The target is an exosome protein from Candidatus Bathyarchaeota archaeon.

Target sequence, possibly one domain of the protein: MISYVEIRAFAHATEDVDKVVQAVKNLLPQQASEELVFKKTSLKGHHGNPIVLVETKIQGKTMIKAFVERLSSGLSTLDREFLSRNFEQHVRKGSLYLRFDKQSAFMGELRFGSADPLHLRVGFKTGKREEMMKILRELGVLS

Starting binder sequence: MKKIINAESDGDYVIFETKDGNVYVILDYDELKKSPELFEKIKAILAKQNIDLDEIIKMVEKLKQ

Co-folded model of the target and the binder:
């Protein structure tokens, strides 16, 4: 069973923080996304440049179901296959780590990406990788 | 050198806090570990701010255990 989803994104000095928030909201259906509470934290990059950390957490049975349905319907066949083949590299200590392209998410499309992504940590009640895969297959996220 | 009081990482980035209350992020952490050239560049940049990159990495690696 999935217990929560933690989401983090970084807004650089040249970016509109509200657009980054909208990219995160697009990981849920519109009505569910209005339940999200966002924390914004001022950070410094390694040059001392300002960066805003945008964080939210998806928890509760209804909200997690909405997120899972968004993934199940929204992930491309290519990204599902990629995740299945590389599942071990995305898992640590009962958590699944996903990275979505931030610009694609802002446009309403779920696509994996590694450059300045939305960072997701999906927490499971089990720490066993095989059980996590079984859960995701039963939920329709993995093939 | 500033005292590092906390560090966390998901593998792609490191967020760390110094005792003076500032919070920082290194966004190229996975690339930094793979490239000695990038490592030395970022280490030099942080050193100008009295931040020891080796201490950050040590703290992150210790917490993974």
């Amino acid at each position: 069973m999935i217990s929560y989803v933690e989401i983090r994104a970084f807004a650089h000095a040249t970016e509109d923080v509200d657009k980054v928030v909208q990219a995160v909201k697009n990981l849920l259906p519109q009505q569910a996304s209005e339940e999200l509470v966002f924390k914004k934290t001022s950070l410094k990059g390694h040059h001392g440049n300002p960066i805003v950390l945008v964080e939210t957490k998806i928890q509760g049975k209804t909200m997690i179901k909405a997120f899972v349905e968004r993934l199940s319907s929204g992930l491309s066949t290519l990204d599902r296959e990629f995740l299945s083949r590389n599942f071990e590299q995305h898992v640590r200590k009962g958590s699944l780590y996903l990275r979505f392209d931030k610009q694609s998410a802002f446009m309403g499309e779920l696509r994996f990406g590694s450059a300045d992504p939305l960072h997701l940590r999906v927490g499971f009640k089990t720490g066993k990788r095989e059980e996590m895969m079984k859960i995701l297959r039963e939920l329709g996220v993995l093939s | 050198m500033k005292k590092i009081i906390n560090a966390e990482s998901d593998g792609d980035y490191v967020i760390f806090e110094t005792k003076d209350g500032n919070v920082y992020v290194i966004l190229d952490y996975d690339e930094l570990k793979k490239s000695p050239e990038l490592f030395e560049k970022i280490k030099a940049i942080l050193a100008k701010q009295n931040i020891d990159l080796d201490e950050i990495i040590k703290m992150v690696e210790k917490l993974k255990q």

All structures here are models of the binder with its target, and every binding outcome is predicted from them rather than measured.

The first mutant has alanine in place of Tyr13, on the binder's second strand. Computed binding goes down sharply, and the mutant cannot be placed reliably on the target. In the starting design, the tyrosine hydrogen-bonds to target Arg8 and lies against Phe10 and His119. Alanine's methyl group offers neither a ring nor a hydroxyl, which probably accounts for the loss. The starting sequence remains the working design.

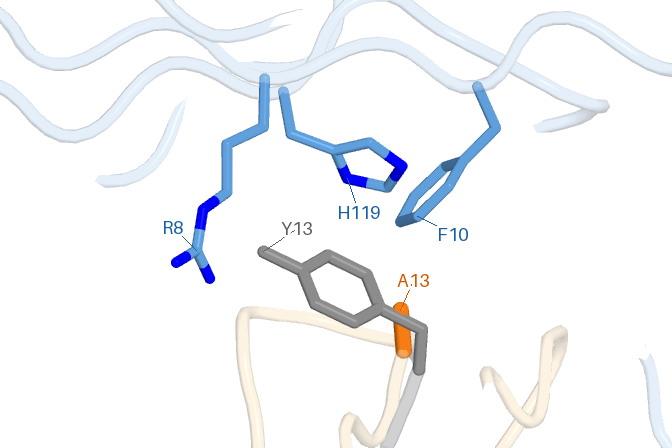
Alanine in place of Tyr13, overlaid on the earlier pose near target Arg8, Phe10 and His119, with the old side chain gray, the new one orange and target residues blue. Only one of the repeated predictions is pictured each time, with dashes for its possible hydrogen bonds; only those that persist from model to model count as bonds in the text.

Valine in place of Glu8, on the binder's first strand, is predicted to destabilize the complex severely, leaving no dependable binding arrangement. The glutamate forms a salt bridge with target Arg8. A short, uncharged valine cannot do so, suggesting that this charge pair helps anchor the binder. Glu8 stays.

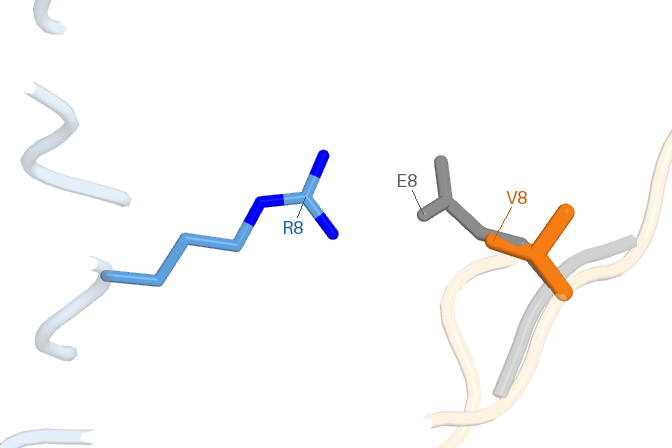
Valine in place of Glu8, overlaid on the earlier pose beside target Arg8.

The next mutant combines two binder loop substitutions, asparagine in place of Asp10 and proline in place of Leu27. The predicted effect is strongly negative, and the model settles on no clear complex. Asp10 had rested on target Tyr97 and hydrogen-bonded to Arg92 through a backbone group, while Leu27 covered target Phe10. Removing a charge or constraining the backbone with proline could each be responsible. Both are discarded.

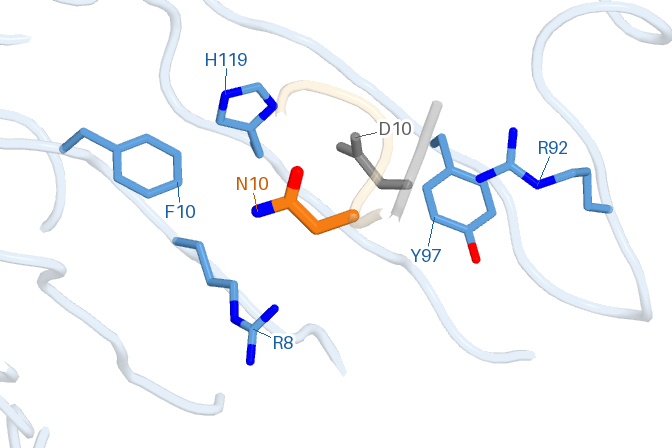
Asparagine in place of Asp10, overlaid on the earlier pose among target Arg8, Arg92, Tyr97 and His119.

With phenylalanine in place of Ile15, on the binder's second strand, computed binding falls steeply. Isoleucine sits against target Phe10, whereas the mutant's position on the target is uncertain. Both side chains are hydrophobic, so the likely difficulty is shape: a broad, rigid ring may not fit here. The isoleucine is retained.

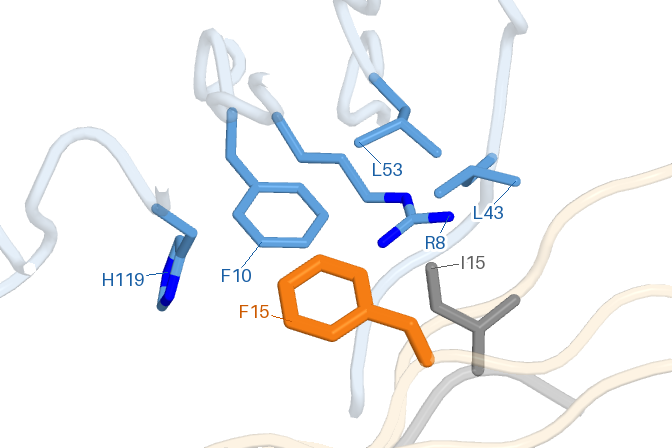
Phenylalanine in place of Ile15, near target Phe10, Leu43 and Leu53.

Tryptophan in place of the binder's Asp10 is predicted to stabilize the complex. The contact with target Tyr97 and the backbone hydrogen bond involving Arg92 persist, and the indole also reaches Glu6, Arg8, His119, Leu120 and Arg121. Its broad face plausibly buries surface that aspartate left open, and aromatic rings pair well with arginines. Elsewhere, binder Asp12 loses touch with target His119, and binder Leu63 gains a backbone hydrogen bond with Lys93. This mutant becomes the working design.

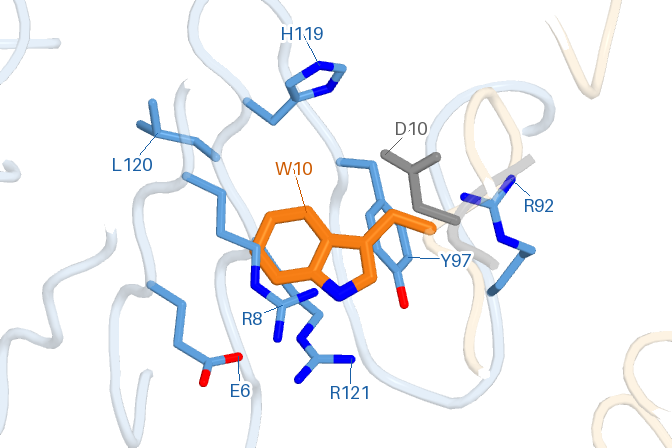
Tryptophan in place of Asp10, among target Glu6, Arg8, Arg92, Tyr97, His119, Leu120 and Arg121.

Glutamine in place of Leu63, in the binder's third helix, leaves computed binding essentially unchanged. Either residue makes the backbone hydrogen bond with target Lys93, so that contact apparently does not need a hydrophobic side chain. The working design keeps leucine.

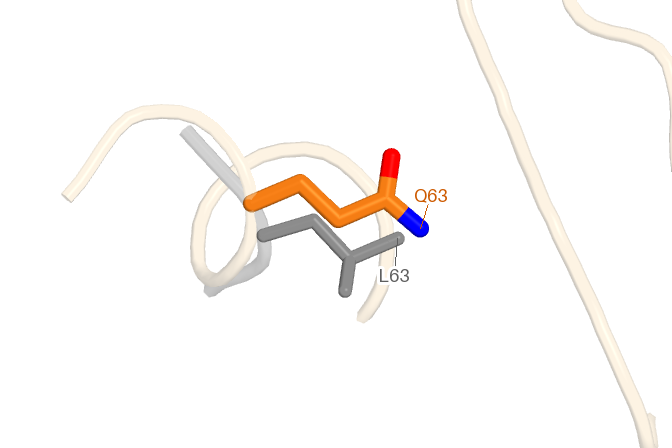
Glutamine in place of Leu63, with no target residue near enough to be shown.

Lysine in place of Val23, on the binder's third strand, is tested together with leucine in place of Lys64, in its third helix. Computed binding goes up. Like the valine, Lys23 lies against target Leu43 and pairs its backbone with that of Lys44. Leu64 exchanges a backbone hydrogen bond with target Lys93 for packing against Arg92. Removing a positive charge near these basic residues may help, but neither substitution is tested alone. Both join Trp10 in the working design.

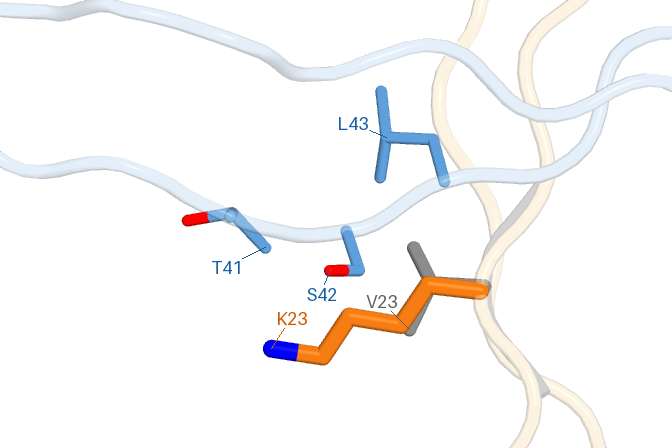
Lysine in place of Val23, alongside target Thr41, Ser42 and Leu43.

For methionine in place of Gly11 and glutamate in place of Leu27, both in binder loops, the predicted effect is about neutral. Glycine only grazed target Arg92, whereas methionine rests on Tyr97. Glu27 keeps the contact with target Phe10 and hydrogen-bonds to His12, but approaches the like-charged Asp116. Binder Ser9, Asp12 and Asn50 gain contacts, while Ile42 and Ile45 lose theirs with the target loop bearing His46 and His47. Gains and losses may cancel, and the pair is not adopted.

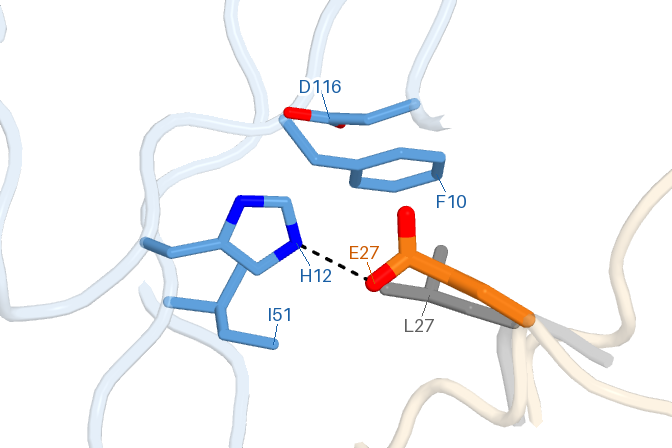
Glutamate in place of Leu27, near target Phe10, His12 and Asp116.

A mutant with tyrosine in place of the binder's Trp10 and leucine in place of Thr18, on its second strand, is predicted to destabilize the complex. Of the target residues that tryptophan covered, tyrosine holds only Arg8. Hydrogen bonds from binder Asn22 to target Lys44 and binder Leu63 to Lys93 also disappear. Neither residue at position 18 touches the target consistently, so the smaller ring is the likelier cause, though it is not isolated. Trp10 and Thr18 stay.

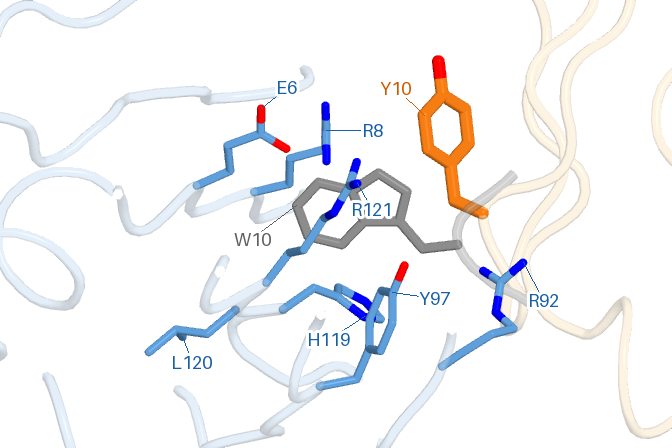
Tyrosine in place of Trp10, with target Arg8, Tyr97, His119 and Arg121 around it.

Computed binding goes down with leucine in place of Tyr24, on the binder's third strand. The tyrosine ring lies along target Lys44, which leucine scarcely reaches. Binder Val25 gains a backbone hydrogen bond with target His46 but loses contact with Ile51, and binder Asn22 releases Lys44. A flat ring may support the long lysine side chain better than a branched one does, and Tyr24 is kept.

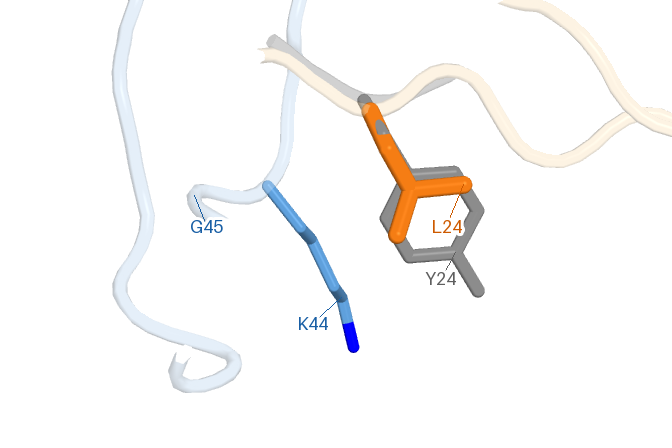
Leucine in place of Tyr24, beside target Lys44 and Gly45.

Glutamate in place of Ser9, on the binder's first strand, accompanies phenylalanine in place of Leu63. The predicted effect is large and negative. Where serine only brushed target Arg92, Glu9 forms a salt bridge, and binder Glu8 adds another with Arg121. However, Phe63 has no lasting target contact, binder Gln65 loses its backbone bond with Lys93, and binder Asn22 and Val25 let go of Lys44 and Ile51, respectively. New salt bridges evidently need not improve an interface as a whole. Neither substitution is carried forward.

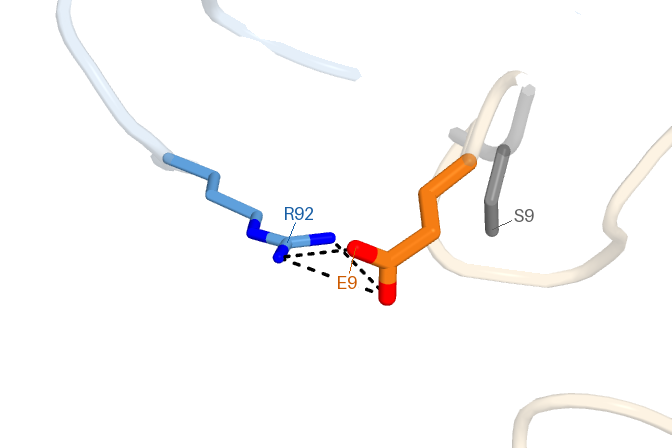
Glutamate in place of Ser9, next to target Arg92.

Valine in place of Ile42, in the binder's second helix, makes no appreciable difference to computed binding. Both branched side chains touch target His46, so isoleucine's extra carbon seems dispensable. The working design is unchanged.

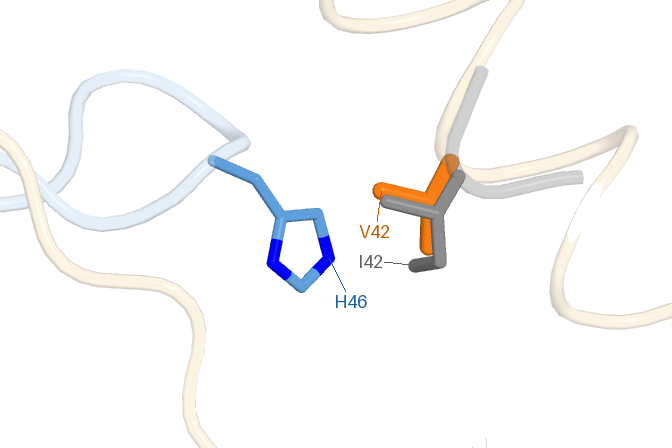
Valine in place of Ile42, next to target His46.

Aspartate in place of Tyr24 and lysine in place of Val25 together are predicted to destabilize the complex greatly, and no trustworthy docked structure emerges. Binder Tyr24 had supported target Lys44, while Val25 paired with that residue's backbone and nestled among Phe10, Leu43 and Ile51. Losing the ring and pushing a charge into a hydrophobic patch could both contribute. The pair is dropped.

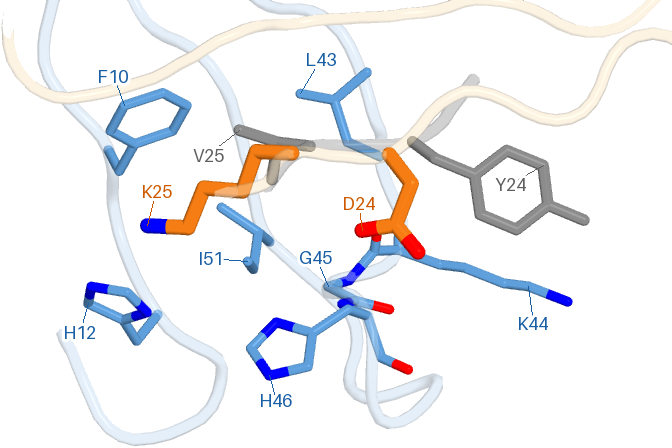
Aspartate in place of Tyr24 and lysine in place of Val25, near target Phe10, Leu43, Lys44 and Ile51.

When the binder has only phenylalanine in place of Val25, computed binding drops markedly. The ring still touches target Phe10, Leu43 and Ile51, and the backbone pairing with Lys44 survives, although binder Leu27 loses its contact with Phe10. These contacts alone hardly explain so large a fall, but the ring may crowd a site better suited to a compact residue. Valine remains.

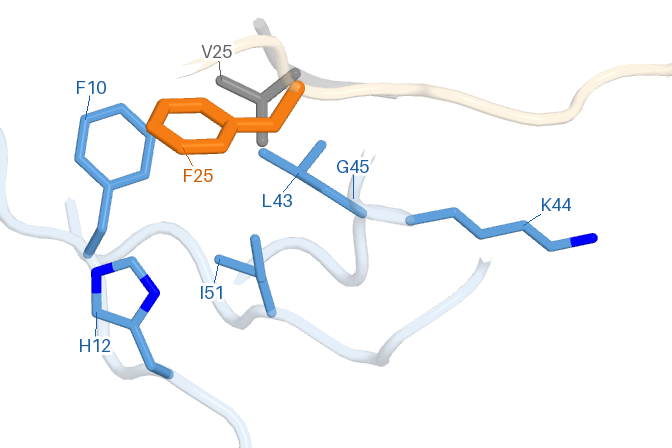
Phenylalanine in place of Val25, among target Phe10, Leu43 and Ile51.

The predicted effect of arginine in place of Tyr24, combined with glutamate in place of Leu63, is negative. Binder Arg24 still lies along target Lys44 and adds a hydrogen bond to the Gly45 backbone. Glu63 trades the backbone bond with target Lys93 for a salt bridge with Arg99, against which binder Asp12 now packs. Meanwhile, binder Asn22 and Val25 again lose their contacts with Lys44 and Ile51. As with leucine at position 24, removing the ring may unsettle this strand, although Glu63 could share the responsibility. Neither is retained.

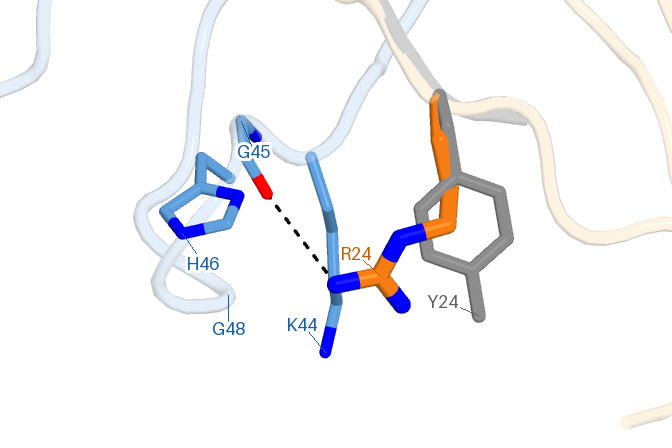
Arginine in place of Tyr24, near target Lys44, Gly45 and His46.

Phenylalanine in place of the binder's Glu8 sends computed binding far down. The salt bridge with target Arg8 gives way to a glancing contact, and binder Leu63 and Gln65 lose their backbone bonds with Lys93. Given the earlier valine result, the missing negative charge is a likelier explanation than size. Glu8 is preserved.

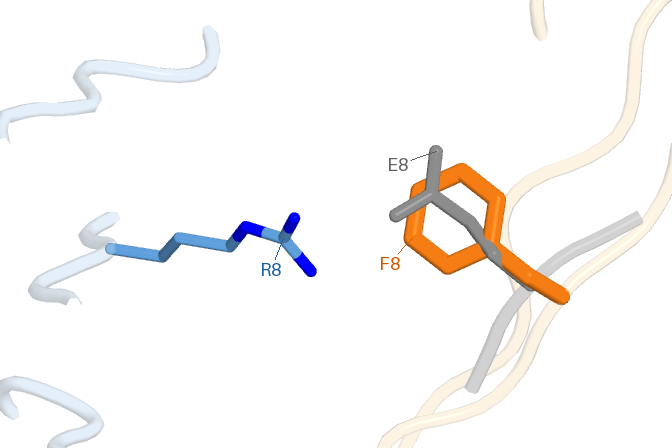
Phenylalanine in place of Glu8, beside target Arg8.

With aspartate in place of Asn22, on the binder's third strand, computed binding holds roughly steady. A hydrogen bond to target Lys44 becomes a salt bridge, whose added attraction may be offset by the cost of shedding water from the charged groups. The working design keeps asparagine.

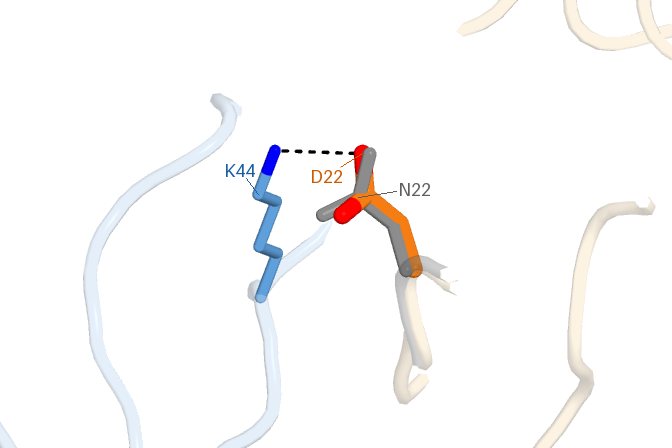
Aspartate in place of Asn22, beside target Lys44.

Arginine in place of Tyr13, paired with asparagine in place of Asp30 in the binder's first helix, has a strongly negative predicted effect. Arg13 still touches target Phe10, but loses His119 and the hydrogen bond to Arg8, a residue whose charge it now shares. Asn30 gives up a marginal contact with target Arg99. Binder Trp10, Asn22 and Leu27 also lose contacts with Tyr97, Lys44 and Phe10, respectively. The alanine mutant points to the missing tyrosine as the probable main cause. Both substitutions are set aside.

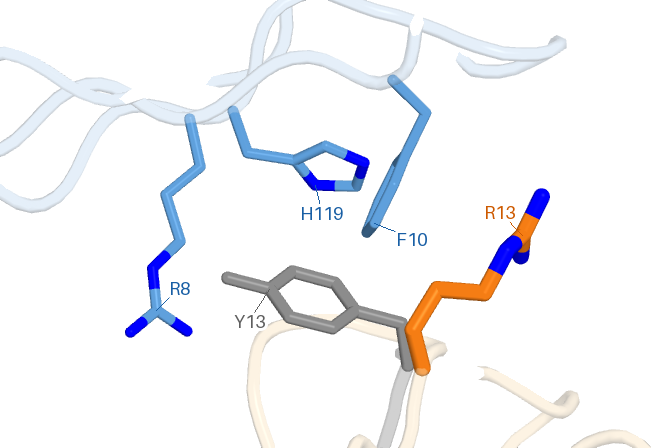
Arginine in place of Tyr13, near target Arg8, Phe10 and His119.

The best design overall carries tryptophan in place of Asp10, lysine in place of Val23 and leucine in place of Lys64. Its computed binding is far above that of the start, and its interface is modeled with confidence.

Final binder sequence: MKKIINAESWGDYVIFETKDGNKYVILDYDELKKSPELFEKIKAILAKQNIDLDEIIKMVEKLLQ

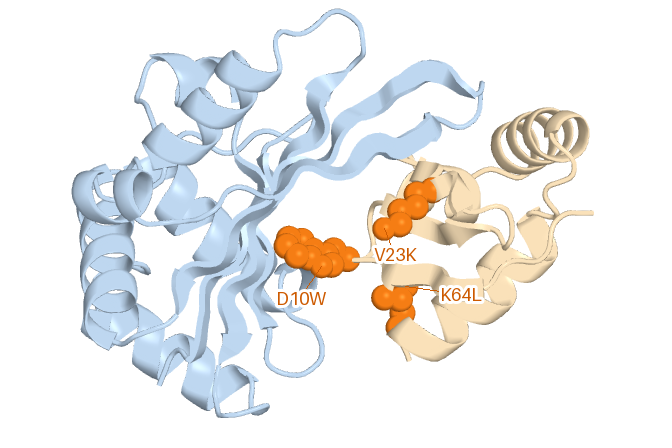
The whole final complex, with the target pale blue, the binder pale orange and side chains that differ from the start as orange spheres.

Around target Arg8, the predictions favor a binder with glutamate at position 8, tyrosine at 13 and a broad tryptophan at 10 that reaches Tyr97, His119 and Arg121. Over the target's hydrophobic Phe10, Leu43 and Ile51, they favor the compact, branched Ile15 and Val25. The binder's third strand pairs with the Lys44 backbone, with tyrosine preferred at 24 and either asparagine or aspartate accepted at 22. Lys23 and Leu64 are favored as a pair. Binder Ile42, Ile45, Leu46 and Gln49 meet the target's histidine loop, where valine also serves at 42.

The predictions disfavor hydrophobic replacements for binder Glu8, phenylalanine at 15 or 25, and removal of the rings at 10, 13 or 24. They also give little reason to add salt bridges at the expense of existing packing.